# Reading a nanobody interface with a RING-type domain

We began with a 121-residue nanobody set against a RING-type domain-containing protein from *Dreissena polymorpha*. Everything here was computed: the structures and the effects on binding are a model's plausible guesses, and none was measured.

Target sequence: MKIQGTDEDSDQISQNCFHGDPITENQRLKSLLLCMRCKSKEANVLFLPCAHHRMCTECARGIEKCPVCQQTIQTSVQTFLT

Starting nanobody: QVQLQESGGGLVQAGGSLRLSCAASRSLSSNVVWNWYRQPPGMQRELVATINDGIPIYYADSVKGRFTISRDRARNTVYLQMNSLKPEDTGVYYCNAIVISRGYGYSEQYWGQGTQVTVSS

This is the structural model for those sequences.
Amino acid sequence: MKIQGTDEDSDQISQNCFHGDPITENQRLKSLLLCMRCKSKEANVLFLPCAHHRMCTECARGIEKCPVCQQTIQTSVQTFLT
Amino acid sequence: QVQLQESGGGLVQAGGSLRLSCAASRSLSSNVVWNWYRQPPGMQRELVATINDGIPIYYADSVKGRFTISRDRARNTVYLQMNSLKPEDTGVYYCNAIVISRGYGYSEQYWGQGTQVTVSS
Repeated sequence: MKIQGTDEDSDQISQNCFHGDPITENQRLKSLLLCMRCKSKEANVLFLPCAHHRMCTECARGIEKCPVCQQTIQTSVQTFLT
Repeated sequence: QVQLQESGGGLVQAGGSLRLSCAASRSLSSNVVWNWYRQPPGMQRELVATINDGIPIYYADSVKGRFTISRDRARNTVYLQMNSLKPEDTGVYYCNAIVISRGYGYSEQYWGQGTQVTVSS
């Protein structure tokens, strides 16, 4: 069963669908908190209109297309996660 | 589970004003970026304005100086004040909220159903 943030059903189980090695999965989750380019600073830039949130301010400088989906970036928002 | 409902659209003469409202069905978290989009007839949806943390941060060049985005936190409502309207502002206007989540490479989005704005010459 693959239920993500939408639900409930169910089923419950959600962790039952998650088969990765715990250390590797913890490393994968931590990498999503970091900028996808430099991998050292926190991702804190939201690109619009595509809504991807995977880059730090420095690596996002001068980028015209989202590196995740290639849509043109009309604006970006620096976010502050607390 | 959050519903966004736009209102305030309608038919208006060129040079007129409208104020769009976008009401959220319940309070969202403090990490929300609010946007207005519009879709002109036969064209792609385009970003019009963005407000983050109560501060407007983006307007499309075609609306700068004429449109103002604002937020009323107490009423869970975001507004778009549209002045000096032109026929090219005609389209369906959509409200959009992006809730920022730590570290998952995505953000949850909510969209309203849209409100029609028609500006006659």

Numbering runs sequentially along each chain, with no antibody scheme.

The nanobody sat across the target's strands and neighbouring loops. V33 of CDR1 and I98 and I100 of CDR3 gathered around target L46, while framework L47 and T50 of CDR2 covered target L48. Also in CDR2, N52 and I57 met target V77, and Y58 lay against target Q74 and T75. Framework Y37 rested on target P49, and R102 of CDR3 formed a salt bridge with target E42.

Every substitution was in the nanobody. Each mutant was built on the best design so far, the baseline, and compared with it.

## 1. I100H/R102F

With I100H/R102F in CDR3, predicted affinity was lower. I100 had touched target L46, T79 and L81, whereas histidine reached only T79. Phenylalanine kept the arginine's contact with target L81 but had no charge to pair with target E42. Either loss could have mattered, and we kept the starting design.

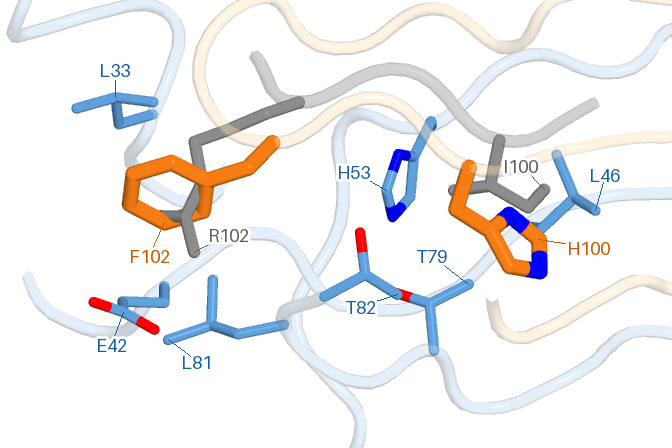
I100H/R102F near target E42, L46, T79 and L81, with old side chains gray, new ones orange and target residues blue. These views use one predicted model apiece and draw its polar contacts as dashes; the discussion ignores those that don't recur across predictions.

## 2. G105D

G105D, further along CDR3, left predicted affinity about the same. The glycine had only grazed target H52, H53 and R54, and aspartate made a salt bridge with R54. An ion pair may earn little once its partners have paid to shed water. The baseline stood.

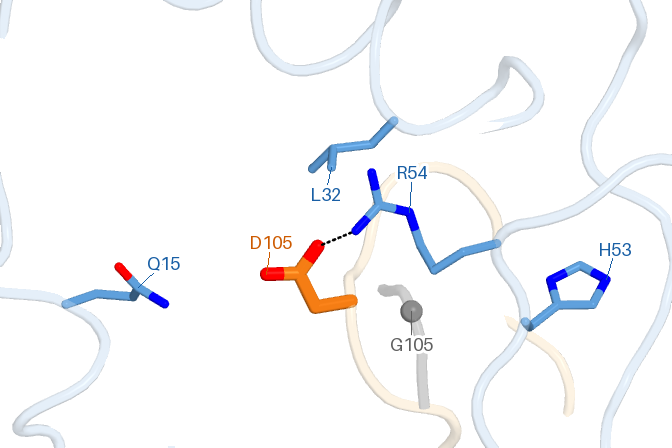
G105D with target H53 and R54.

## 3. I100M/G103I

The CDR3 mutant I100M/G103I performed much like the baseline in silico and was not kept. Methionine, flexible and still hydrophobic, held on to target L46 and T79 while trading target L81 for H53. G103 had skimmed target L29, L32 and L33, but isoleucine found no lasting partner.

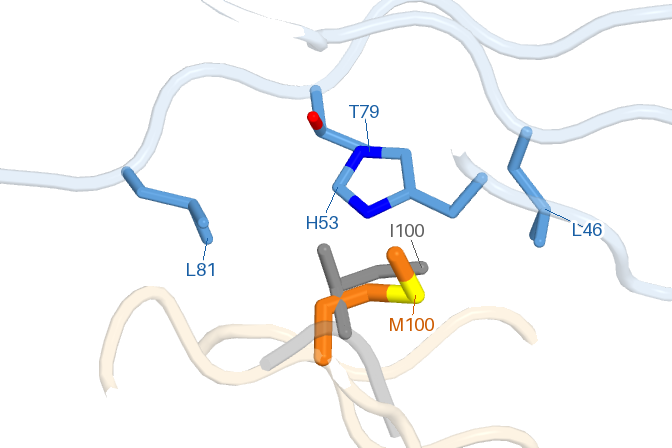
I100M among target L46, H53, T79 and L81.

## 4. I98P/G105W

I98P/G105W, both in CDR3, was expected to be a weaker binder. The model could not place it confidently, so we had no new contacts to read. Proline replaced a side chain that had rested on target L46 and removed a backbone NH, while tryptophan added bulk near target H53 and R54. Either might have disturbed the fit, and neither was retained.

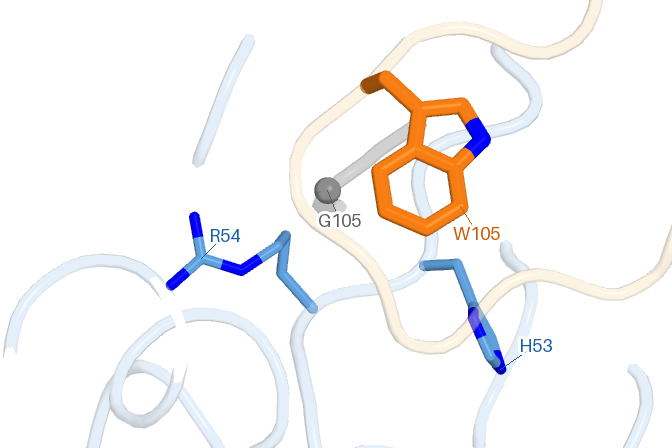
G105W near target H53 and R54, with the mutant laid onto the baseline's pose.

## 5. N31G/D53R

Pairing N31G in CDR1 with D53R in CDR2 was predicted to leave the complex about as stable as before. Glycine gave up a faint touch on target F80, L81 and T82. Arginine, whose long side chain can lie along an aromatic ring, settled on target F80, where aspartate had held no contact. The pose also shifted. A gain and a loss may have cancelled, and we stayed with the starting design.

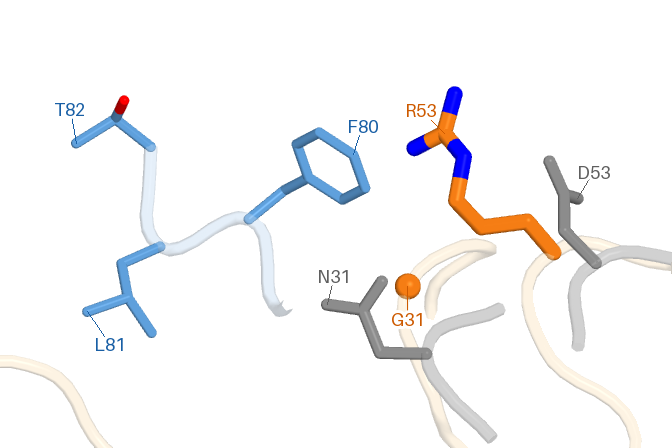
N31G/D53R beside target F80, L81 and T82.

## 6. S107P

S107P in CDR3 outperformed the baseline in silico. Serine had hovered near target L46, A51 and H53, and proline now pressed against H53. Elsewhere, the nanobody's N31 gained a hydrogen bond to the backbone of target F80. Proline offers a small nonpolar surface and restricts the backbone, so it may have both improved the packing and steadied the loop. This became the baseline.

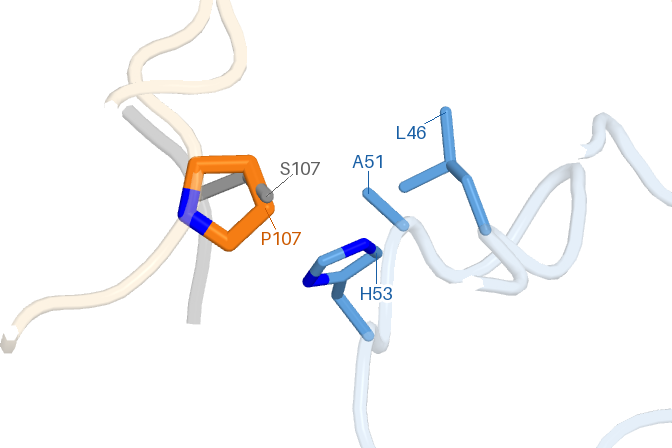
S107P with target L46, A51 and H53.

## 7. I100P/G103Y

By the score, I100P/G103Y in CDR3 was about level with the baseline. I100 had by now been touching target L46, H53 and T79, and proline touched T79 and L81. Position 103 stayed out of steady contact, while the nanobody's N31 picked up packing on target F80 and T82. Evidently the contact between position 100 and target L46 could go without a net penalty here. We kept neither substitution.

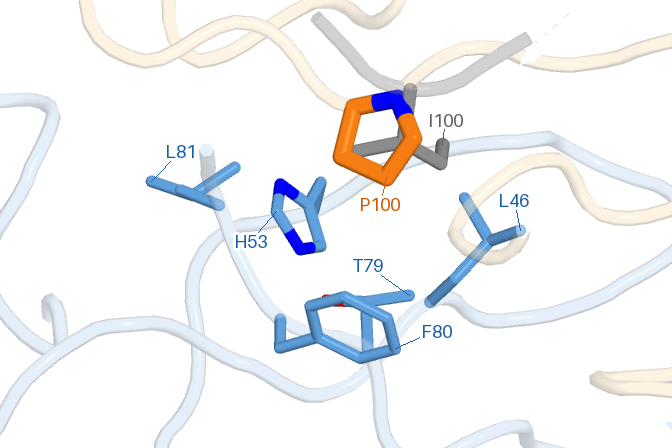
I100P among target L46, H53, T79 and L81.

## 8. R102Q/P107S

R102Q/P107S in CDR3 was predicted to destabilize the complex. Glutamine lay against target L81, as arginine had, but the restored serine lost target H53 and merely brushed A51. Since proline had already beaten serine at 107, the reversion was a likely contributor, and the cost of R102Q alone remained unknown. The baseline held.

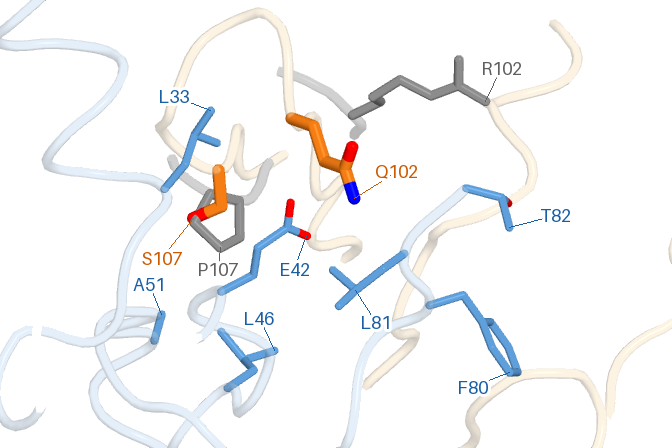
R102Q/P107S with target E42, L46, A51 and L81.

## 9. Y104P

Y104P in CDR3 made no real difference to predicted affinity. A glancing contact with target L33 gave way to proline packing on target L29, and the nanobody's N52 gained a hydrogen bond to the backbone of target Q78. The aromatic ring seemed dispensable, but the new contacts brought no advantage and the mutant was set aside.

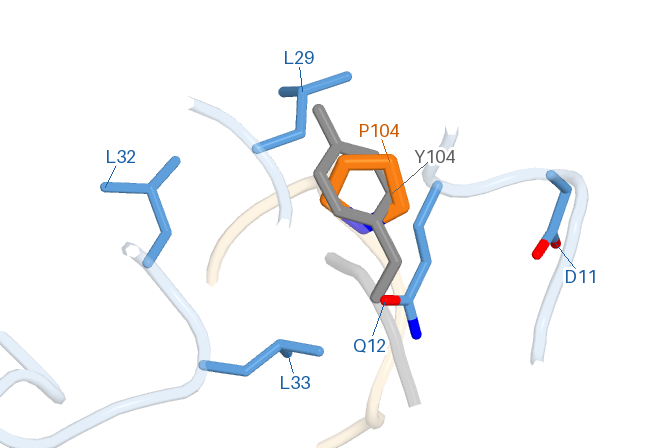
Y104P near target L29, L32 and L33.

## 10. Q109M

Q109M, late in CDR3, was inferior by the score and was dropped. Glutamine had only a light touch on target A51 in this baseline, and methionine packed against it. Closer nonpolar contact would ordinarily look helpful, so the contacts did not explain this result.

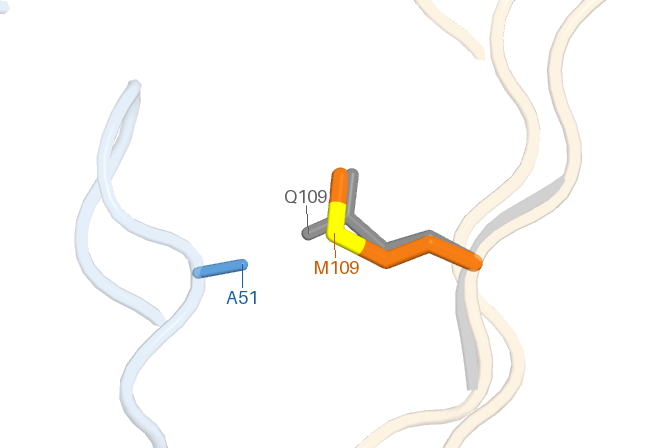
Q109M beside target A51, with the earlier nanobody laid onto the new pose.

## 11. S101N/Y104W

S101N/Y104W in CDR3 was expected to bind about as well as the baseline. Asparagine lost the serine's faint contact with target L81, and tryptophan, like tyrosine, scarcely reached target L33. The nanobody's I100 also slipped off target L46. The larger ring apparently found nothing more to cover, and the baseline was unchanged.

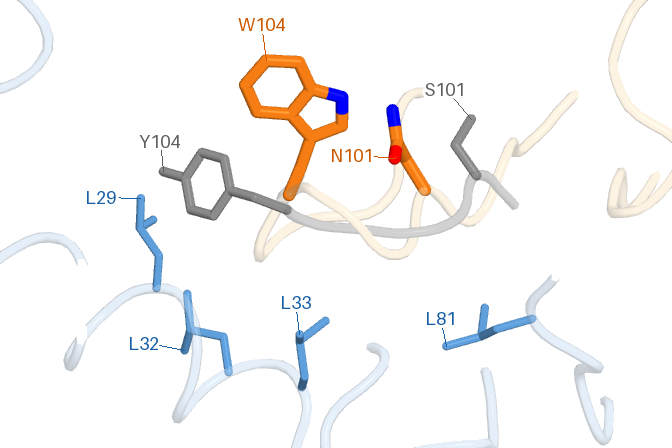
S101N/Y104W with target L29, L32, L33 and L81.

## 12. S30A

For S30A in CDR1, predicted affinity hardly moved. Removing the hydroxyl ended a marginal contact with target T82, while the nanobody's R102 gained a hydrogen bond to that residue's backbone. Position 30 looked peripheral, and we kept the serine.

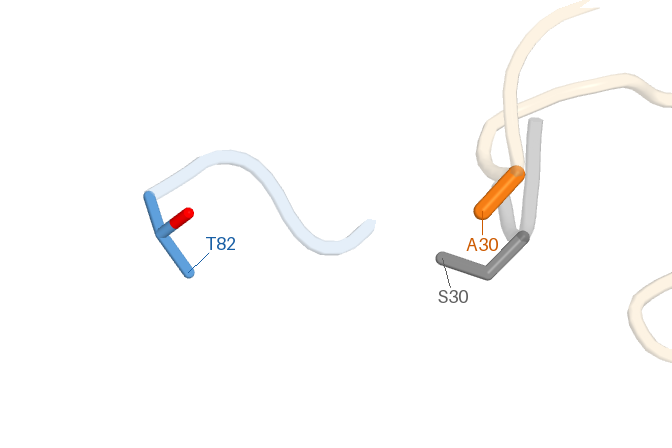
S30A next to target T82.

## 13. N52T/I98S

N52T in CDR2 with I98S in CDR3 was expected to be a far weaker binder. No reliable pose emerged. In the baseline, N52 had rested on target V77 and I98 on target L46. A small polar serine would cover that leucine poorly, though the threonine could have shared the blame. Both were discarded.

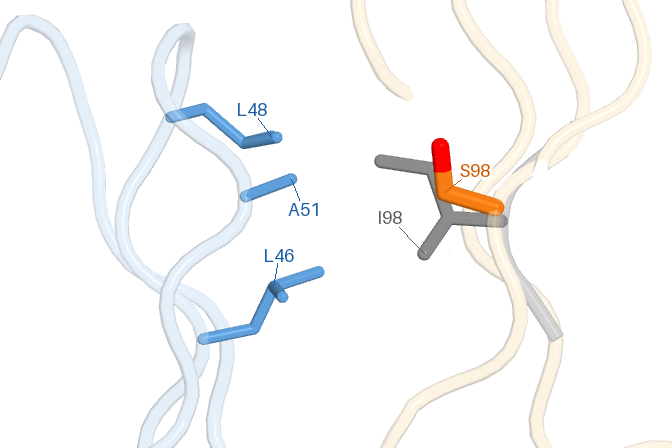
I98S near target L46, L48 and A51, with the mutant laid onto the baseline's pose.

## 14. S101R/Y106D

S101R/Y106D in CDR3 was predicted to stabilize the complex. Y106 had lacked a steady partner, whereas aspartate formed a salt bridge with target R54. R101 lost the serine's slight touch on target L81, and the nanobody's R102 gained packing on target L33.

The salt bridge was the most visible explanation, although neither substitution was tested alone. Aspartate at 105 had reached the same arginine without benefit, so placement or the surrounding loop may have mattered. We carried both substitutions forward, alongside P107.

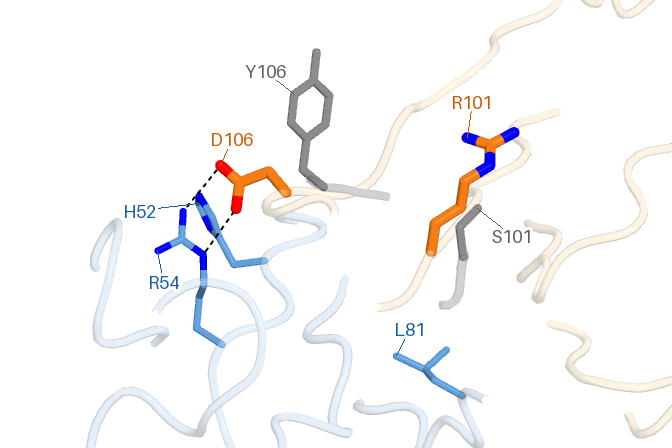
S101R/Y106D with target H52, R54 and L81.

## 15. I98N

With I98N alone in CDR3, predicted affinity was far lower. Asparagine left target L46 for A51, and the pose shifted. The nanobody's V33 moved from target L46 and V77 to L48 and A51, its N31 lost target L81, and its N35 gained a hydrogen bond to the backbone of target P49.

Asparagine is close to isoleucine in size but polar, which suggested that hydrophobic packing at 98 held the nanobody in register. The setbacks with proline and serine there fitted that reading. The isoleucine stayed.

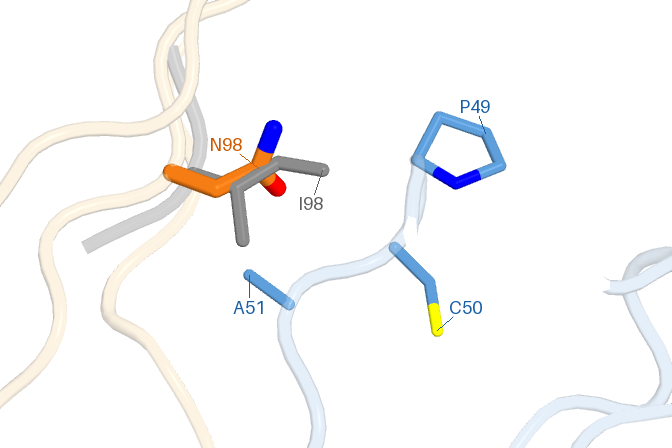
I98N near target P49, C50 and A51, with the earlier nanobody laid onto the new pose.

## 16. N35Y/D106W

N35Y in CDR1 with D106W in CDR3 underperformed badly in silico. The model found no convincing arrangement for the complex. Tryptophan removed the charge that had paired with target R54, and tyrosine may have been too large where N35 had just skirted target L48. We could not separate the two, and kept neither.

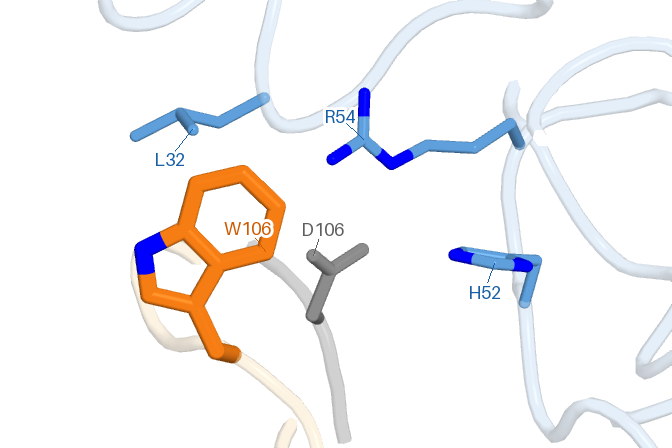
D106W near target L32, H52 and R54, with the mutant laid onto the baseline's pose.

## 17. N52Y/D53R

N52Y/D53R in CDR2 was expected to be a stronger binder. Asparagine had packed only on target V77. Tyrosine spread across V77, T79 and F80 and hydrogen-bonded to the F80 backbone, while R53, unlike the aspartate, also lay against F80. In exchange, the nanobody's N31 lost target L81, its I57 lost target V77, and its I100 lost target H53.

D53R had brought no net gain alongside N31G, which pointed toward the tyrosine or the pair working together, though N52Y was never isolated. This mutant became the baseline.

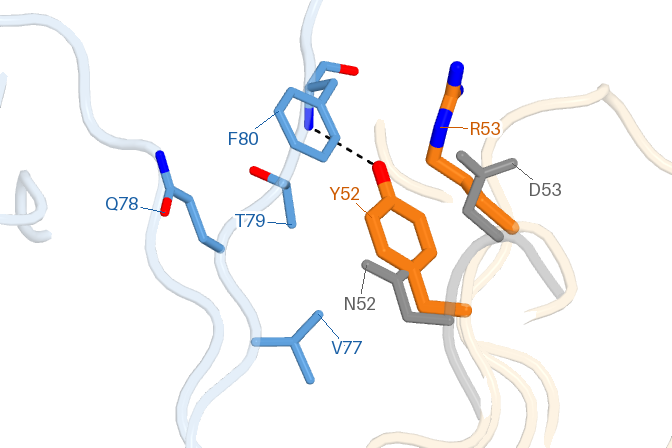
N52Y/D53R against target V77, Q78, T79 and F80.

## The resulting design

The best design overall was N52Y/D53R/S101R/Y106D/S107P. It was far superior to the start by the score, and its interface was modelled with confidence.

Final nanobody: QVQLQESGGGLVQAGGSLRLSCAASRSLSSNVVWNWYRQPPGMQRELVATIYRGIPIYYADSVKGRFTISRDRARNTVYLQMNSLKPEDTGVYYCNAIVIRRGYGDPEQYWGQGTQVTVSS

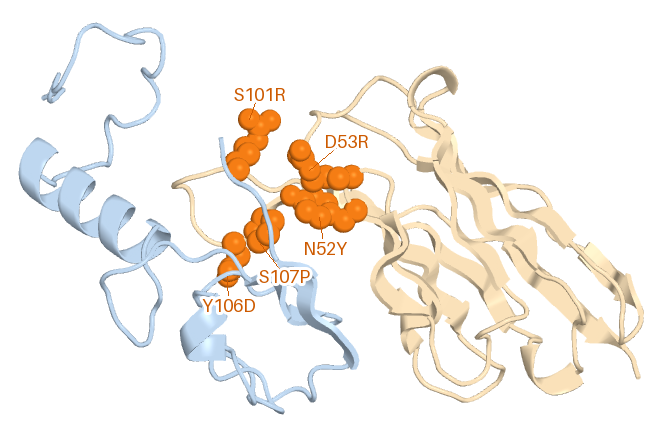
The whole final complex, with the target pale blue, the nanobody pale orange and side chains that differ from the start as orange spheres.

## What this target wants from a binder

The predictions favored a hydrophobic center, with the nanobody's I98, V33 and I100 over target L46, and its L47 and T50 over target L48. Isoleucine at 98 had the clearest support, while position 100 accepted methionine or proline in double mutants. Y37 and Y58 supplied flanking contacts but were never varied.

Around target V77, T79 and F80, the model favored an aromatic side chain able to hydrogen-bond at 52, together with arginine at 53. Around target H53 and R54, it favored proline at 107 and aspartate at 106, the latter introduced with R101. Arginine at 102 looked worth keeping for target E42, L33 and L81, although it was never replaced alone.

Above all, the predictions argued against a polar residue at 98. They also disfavored methionine at 109 and the combination of bulky aromatics at 35 and 106, and gave little reason to enlarge positions 103 or 104. Several mutants gained contacts with no rise in predicted affinity, so a new contact alone was a poor guide to a better design.